# Mutating a minibinder against a Lactococcus FMN reductase-like protein

The target was an NADPH-dependent FMN reductase-like domain-containing protein from Lactococcus, possibly just one domain of it: MNTLLINASAEKGDTTRSIARAISTEFDEIRLVDQNIAQFGQVSEIEKDDFDKVIAKINTADKIIGSPVYWGGLTSLLYTFIDRLGEVYHTPKNPFRDKEVVIIVQGAWPQEVLPHAKVYFEHFAENYNFHLLAIVTNLQEAASVNL

The starting design was a 64-residue minibinder: MTKEEYQEIQREAKELALELVKKGYTVEEALKEIKRRYGNKPPKEKWLLFNAAFRYFFFFKINQ

In silico complex, binder last:
Amino acid sequence: MNTLLINASAEKGDTTRSIARAISTEFDEIRLVDQNIAQFGQVSEIEKDDFDKVIAKINTADKIIGSPVYWGGLTSLLYTFIDRLGEVYHTPKNPFRDKEVVIIVQGAWPQEVLPHAKVYFEHFAENYNFHLLAIVTNLQEAASVNL
Amino acid sequence: MTKEEYQEIQREAKELALELVKKGYTVEEALKEIKRRYGNKPPKEKWLLFNAAFRYFFFFKINQ
């Protein structure tokens, strides 16, 4: 079945993809920077955005690789997307249910933010009913993941 | 949800986050307290309040 990389980086570099390839040899990719997803408070100001398209893409995969960027927290792009997931919270439209998920934590200080990321993504998994398999910070850790 | 409702959620969450940082909460303690404080909110509002509070908590904590 399919693996999807959800890339929250604004950067165009290959580091995220290199780590993702150590987790899974093949995957599709969505970059959040390429999507027009309105902040929850601004949804009524537009007719349609890309939120449903992203949800539909997640539904095509059984395995998710998430790549948040941690500089002083998650990027605003990722926060906007996660807030919008409130629209599917506790509904049959939750696209993350039963997915196997690996999170790549990268950035200037991954070890300084890792305790926060662990607490956050464990809570996210509980609320959206997915299986958080690992949080990895480098190629060596990624290569040890069995997706 | 209206823009005004969303903005009030953000304001409420920011106030709680600042309180917890000032009280010296760890990340795990803050999660537990945020979950307790917002536990009776409707599901969508609870999710938004939690995300904002936890985001502001981390932001304030690393910038102390």

The site was largely helical, running from the target's Y79 to E87 and from E112 to Y128, with neighbouring loops contributing residues such as F40, G72 and Y89. It offered many aromatic side chains, interspersed with acidic ones such as D83. The binder met it mainly with its third helix, supported by the other two.

All structures and binding changes here came from a structure prediction model, not from measurements. Each variant was built on the best design so far and compared with it.

## R55Q

The binder's R55, in helix 3, lay against the target's Y79. Swapping it for glutamine was expected to leave binding about the same, and the starting design stayed. Q55 still met Y79 and also reached the target's L74, suggesting that this contact did not need a positive charge.

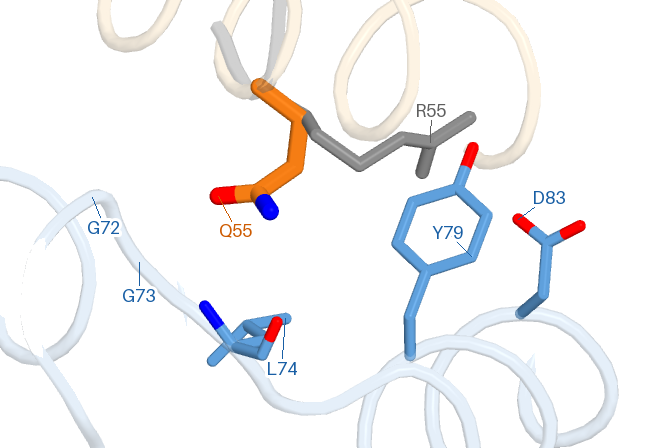
R55Q near the target's L74, Y79 and D83, with the old side chain in gray, the new one in orange and target residues in blue. Each close-up shows one of several predicted models, with close polar atoms joined by dashes; the description keeps to bonds found in a majority of the models.

## F54L and I62L

Further along helix 3, F54 rested on the target's H116, V119 and Y120, while I62 touched its G72. Changing both to leucine was expected to help, and this became the best design so far.

L54 sat against the target's Y120 and H123, while L62 only grazed G72 and E112. Leucine may have fitted beside those target rings more easily than phenylalanine, although the paired change left the credit unassigned.

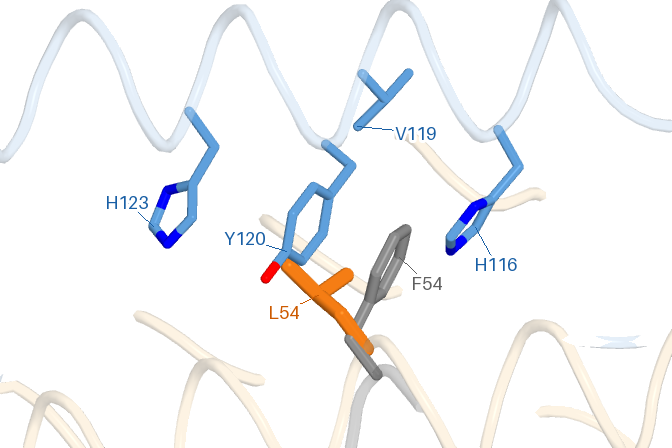
F54L with the target's H116, V119, Y120 and H123.

## F50M and F58L

In the same helix, F50 contacted the target's H123, and F58 its V113 and H116. The variant with methionine and leucine in their places was expected to help, so both mutations were carried forward.

M50 kept the H123 contact, and L58 lay against the target's H116 and Y120. Elsewhere, the binder's K44 formed a salt bridge with the target's E87. Trading rigid rings for more flexible side chains may have let the helix settle better, but either mutation could have been responsible.

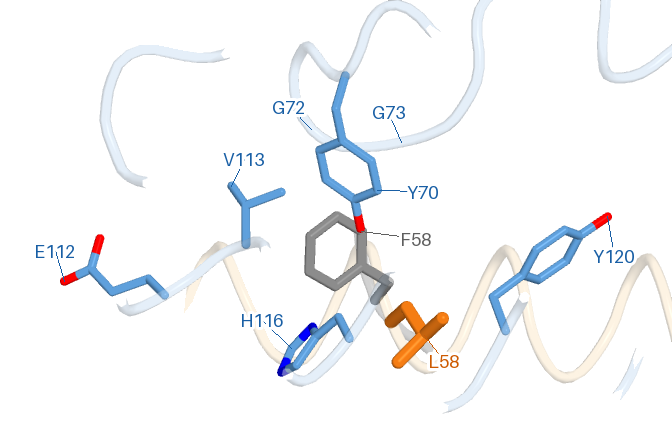
F58L with the target's V113, H116 and Y120.

## K3A

K3, near the start of the binder's helix 1, touched the target's G41. Trimming it to alanine made no real difference to predicted binding and was not kept. A3 still reached G41, so the long, charged end of lysine seemed dispensable.

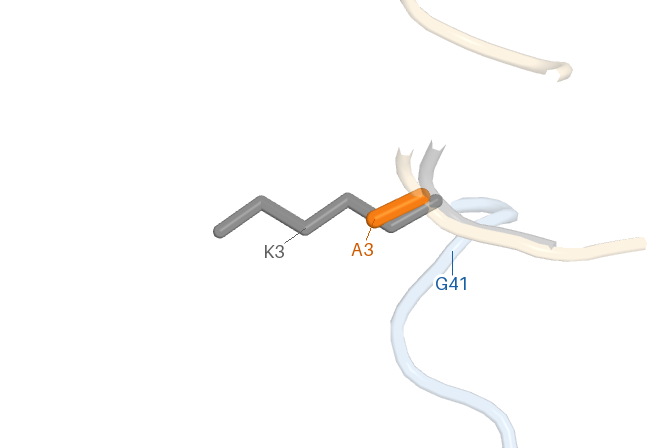
K3A beside the target's G41.

## K3A and L16F

This variant paired the same trim beside the target's G41 with a phenylalanine at the binder's L16, a helix 1 residue with no consistent target contact. The pair was expected neither to help nor to hurt, and was set aside. A3 again met G41, while F16 found no steady partner on the target.

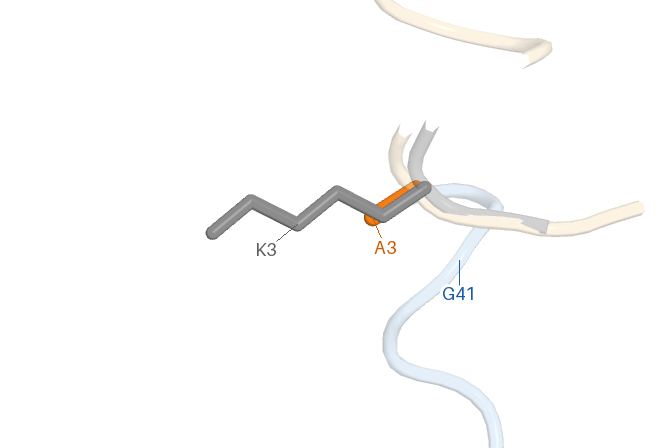
K3A and the target's G41, in the variant that also carried L16F.

## N51A and L62V

The binder's N51, in the middle of helix 3, touched the target's Y79 and hydrogen-bonded to its D83 and Y120. L62 contacted the target's G72, E112 and H116. Shortening them to alanine and valine was expected to hurt badly, and neither change was kept.

A51 only brushed the target's I82 and D83, and V62 hardly reached Y70 and H116. Alanine has no side-chain amide, so the lost hydrogen bonds were a likely cause, though looser packing at position 62 could have contributed.

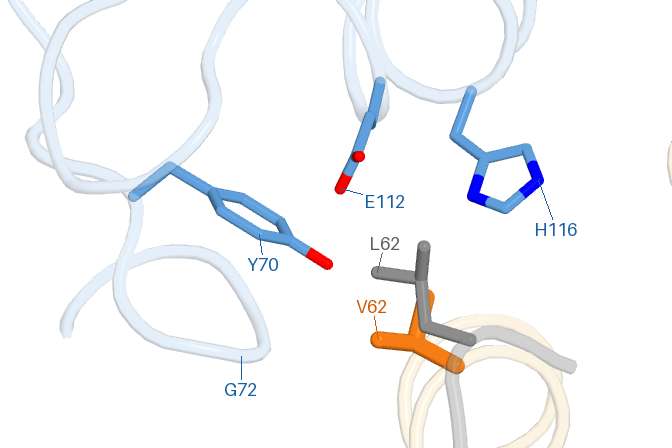
L62V with the target's Y70, G72, E112 and H116.

## A52I and L58Q

In helix 3, A52 made only glancing contact with the target's Y79, while L58 leaned on its H116 and Y120. With isoleucine and glutamine substituted, predicted binding held roughly level, and the best design so far stood.

I52 met the target's D83. Q58 stayed against H116 and hydrogen-bonded to its backbone and to Y70. These new bonds may only have repaid the cost of taking a polar group out of water. The binder's K44 also lost its salt bridge, apparently without much penalty.

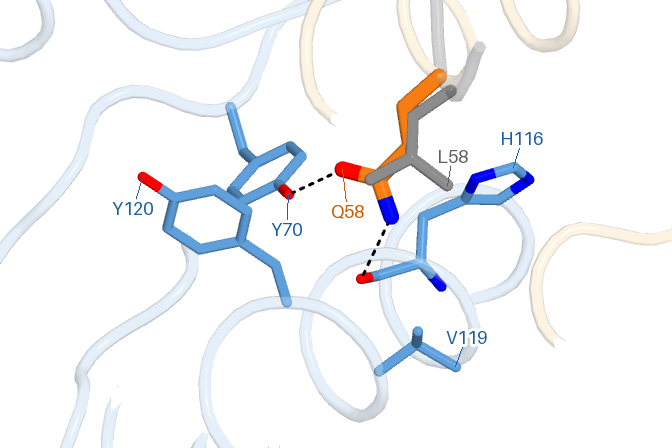
L58Q with the target's Y70, H116, V119 and Y120.

## M50F and L54M

The binder's M50 touched the target's H123, and L54 both Y120 and H123. Restoring phenylalanine at 50 while putting methionine at 54 was expected to have little effect, and the variant was not adopted.

F50 covered the target's Y120 and H123, while M54 shifted to H116 and Y120, with a backbone hydrogen bond to H116. The patch seemed to accept more than one arrangement of sizeable hydrophobic side chains.

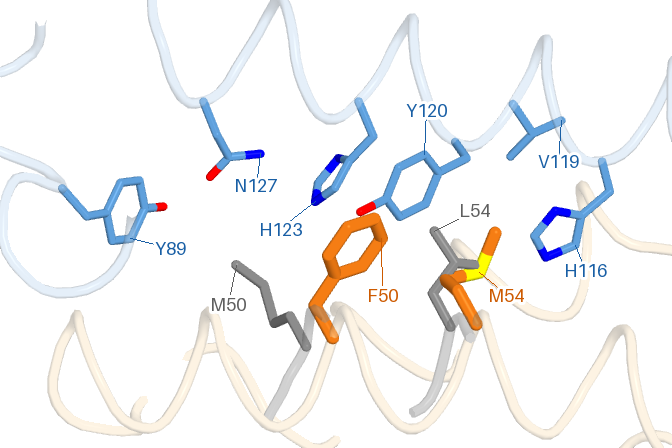
L54M and M50F with the target's H116, Y120 and H123.

## R36K

R36, in the binder's helix 2, had no lasting contact with the target. Lysine there left predicted binding essentially unchanged and was not retained. K36 likewise found no steady partner, as might be anticipated for a charge-preserving swap outside the interface.

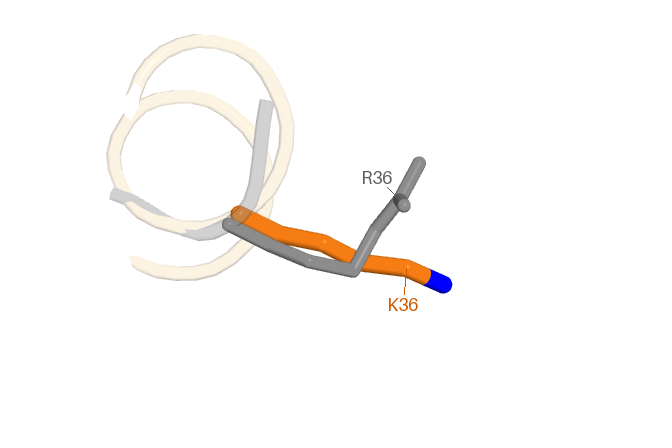
R36K, with no target residue close enough to be drawn.

## Q10N and P43V

The binder's Q10, in helix 1, skimmed the target's Y79 and D83, and its P43, at the start of helix 3, touched the target's H90. Replacing them with asparagine and valine was expected to hurt, so both were dropped.

N10 just reached Y79, and the new valine met the target's Y89 and H90. Meanwhile, the binder's Y6 lost its hold on the target's Q39, and K3 left G41. Proline often suits the start of a helix, so removing it may have shifted the binder, but the contacts did not single out a cause.

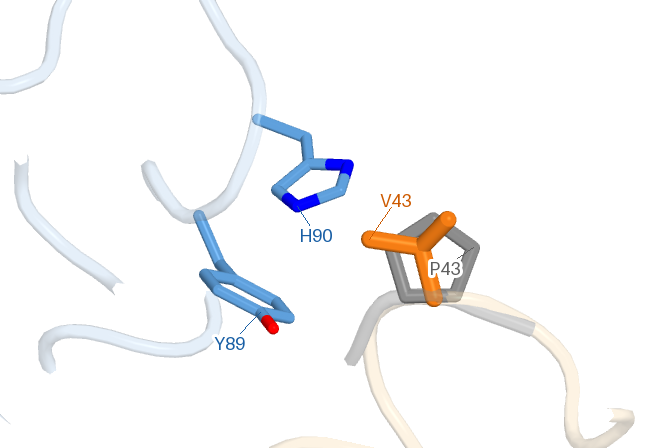
P43V with the target's Y89 and H90.

## N51G

Here the binder's N51 was changed alone, removing the side chain that touched the target's Y79 and bonded to D83 and Y120. Glycine was expected to hurt severely and was discarded.

G51 made no steady target contact. Glycine can also destabilize a helix, but the earlier variant with helix-friendly alanine had fared very poorly too. The loss of the amide linking two parts of the site was the simplest shared explanation.

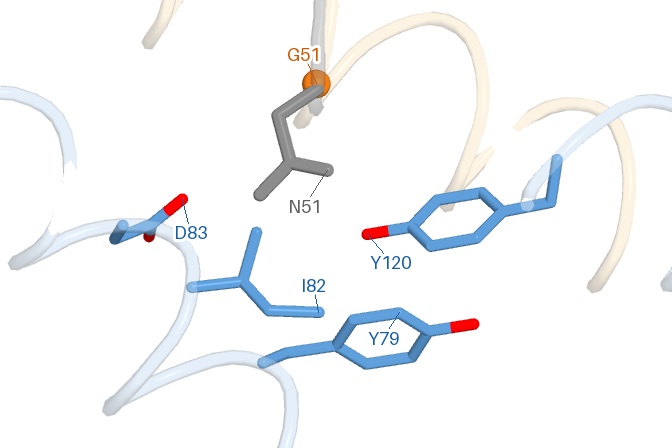
N51G with the target's Y79, I82, D83 and Y120.

## L54E and F59Y

In helix 3, L54 lay against the target's Y120 and H123, and F59 barely reached its G72. Introducing glutamate and tyrosine was expected to hurt a great deal, and the variant went no further.

E54 still touched Y120 and gained a hydrogen bond to H123, while Y59 remained marginal. One bond probably could not pay for partly burying a charge among the target's rings, although the tyrosine's share was not isolated.

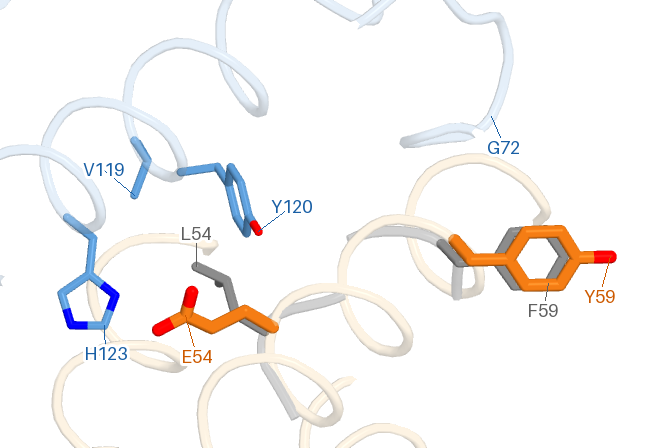
L54E and F59Y with the target's G72, V119, Y120 and H123.

## L54A

This variant cut the binder's L54, which bridged the target's Y120 and H123, down to alanine. The predicted loss of binding was large, and leucine stayed. A54 reached Y120 but no longer H123. With no charge introduced, the result suggested that this position needed enough hydrophobic bulk to fill the space beside those rings.

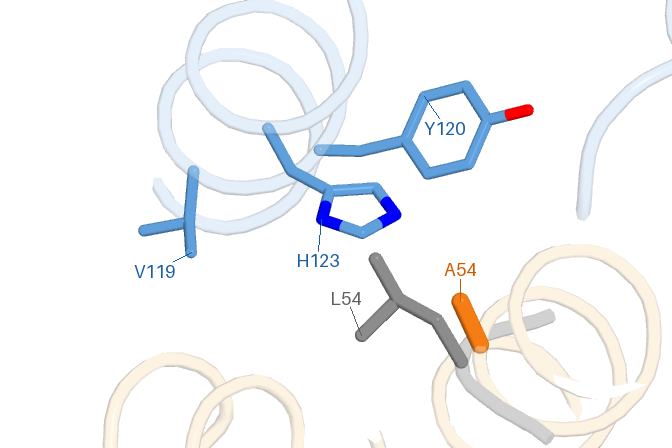
L54A with the target's V119, Y120 and H123.

## K3R and L62I

The binder's K3 touched the target's G41, and at the other end of the interface L62 met G72, E112 and H116. Arginine and isoleucine were expected to do about as well, leaving the best design so far in place. R3 kept G41, while I62 retained only H116. Both edge positions appeared tolerant of conservative swaps.

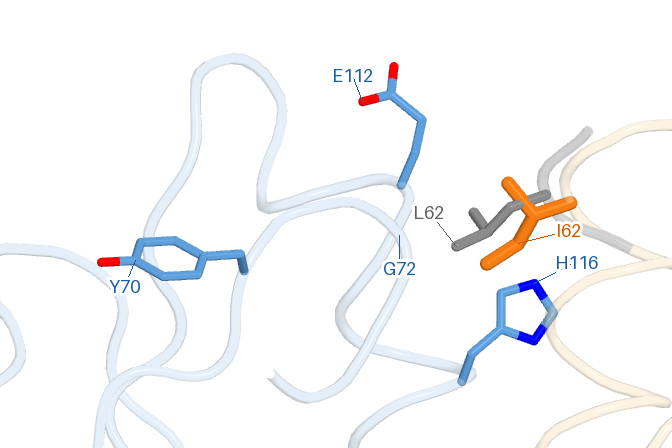
L62I with the target's Y70, G72, E112 and H116.

## Y6H

The binder's Y6, in helix 1, rested on the target's Q39 and F40 and hydrogen-bonded to Q39 and D83. No appreciable change in binding was expected from histidine, and tyrosine was retained. H6 preserved the packing and the D83 bond but lost the bond to Q39. A smaller polar ring apparently did enough of the same job.

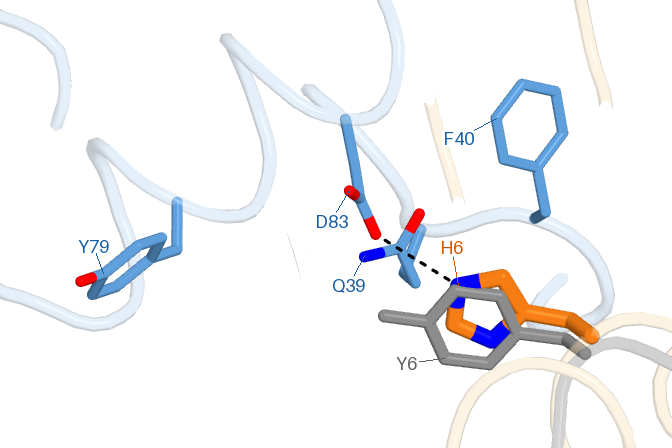
Y6H with the target's Q39, F40, Y79 and D83.

## Y6W and W47F

This variant put tryptophan at the binder's Y6, which packed on the target's F40 and bonded to Q39 and D83, and phenylalanine at W47 in helix 3. W47 nestled among the target's I82, G86, Y89, H123, F124, N127 and Y128, hydrogen-bonding to Y128 and the I82 backbone. Together the mutations were expected to hurt heavily, and they were rejected.

W6 kept its packing but neither hydrogen bond. F47, smaller and lacking the indole NH, lost both bonds and its contacts with the target's H123, F124 and N127. The binder's N51 also let go of D83. An underfilled pocket was a plausible cause, but the two mutations were not tested separately.

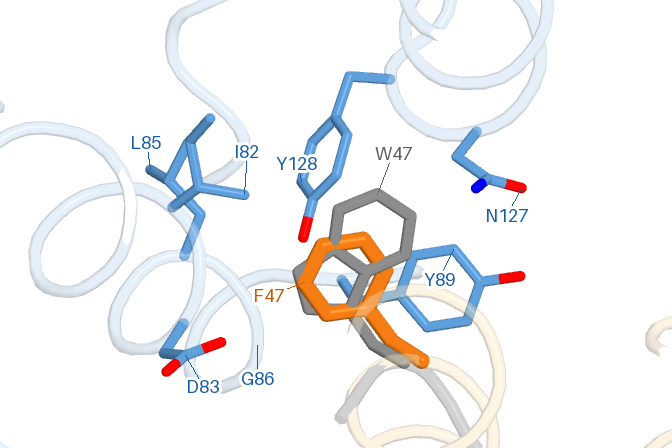
W47F with the target's I82, G86, Y89, N127 and Y128.

## L58I

The binder's L58 sat against the target's H116 and Y120. Its isomer isoleucine was expected to help, and this variant became the best design so far.

I58 kept both contacts and added the target's W71, which the binder's L62 now also touched in place of G72. With size unchanged, the gain probably came from shape: branching closer to the backbone may have suited this aromatic corner.

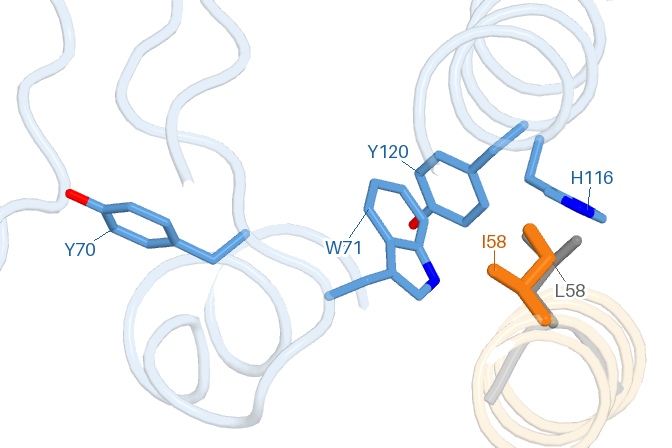
L58I with the target's Y70, W71, H116 and Y120.

## What this target wants from a binder

The best design overall carried F50M, F54L, F58I and I62L relative to the start: MTKEEYQEIQREAKELALELVKKGYTVEEALKEIKRRYGNKPPKEKWLLMNAALRYFIFFKLNQ

It was expected to bind far better than the starting design, and its predicted interface was confident.

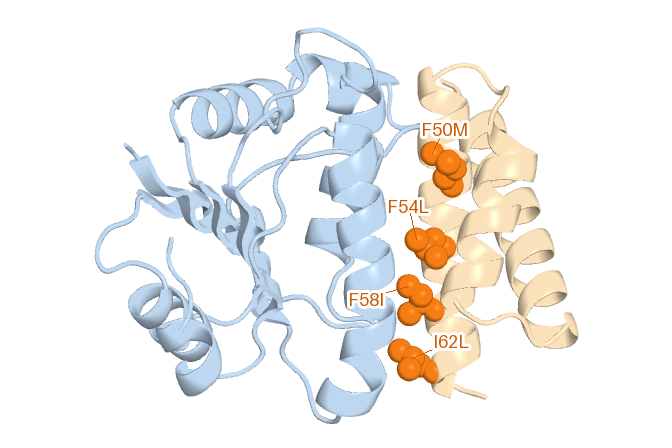
The final complex, with the target in pale blue, the binder in pale orange and side chains that differ from the start as orange spheres.

The predictions favored a third helix with polar anchors followed by well-fitted hydrophobic side chains. The binder's N51 supplied hydrogen bonds to the target's D83 and Y120. W47 filled the pocket around the target's I82, F124 and Y128, though the evidence for keeping it came from a double mutation.

Beside the target's Y120 and H123, binder position 54 did well with leucine or, alongside F50, methionine. Isoleucine was the favored choice at 58, against the target's W71, H116 and Y120. Binder position 50 accommodated methionine or phenylalanine, 62 leucine or isoleucine, and 6 tyrosine or histidine, both able to bond to the target's D83. Positions 3, 16, 36 and 55 tolerated the changes tried.

The predictions argued against removing the amide at 51 or shrinking 54 to alanine. On paired evidence, they also discouraged a negative charge at 54, Y6W with W47F, and Q10N with P43V.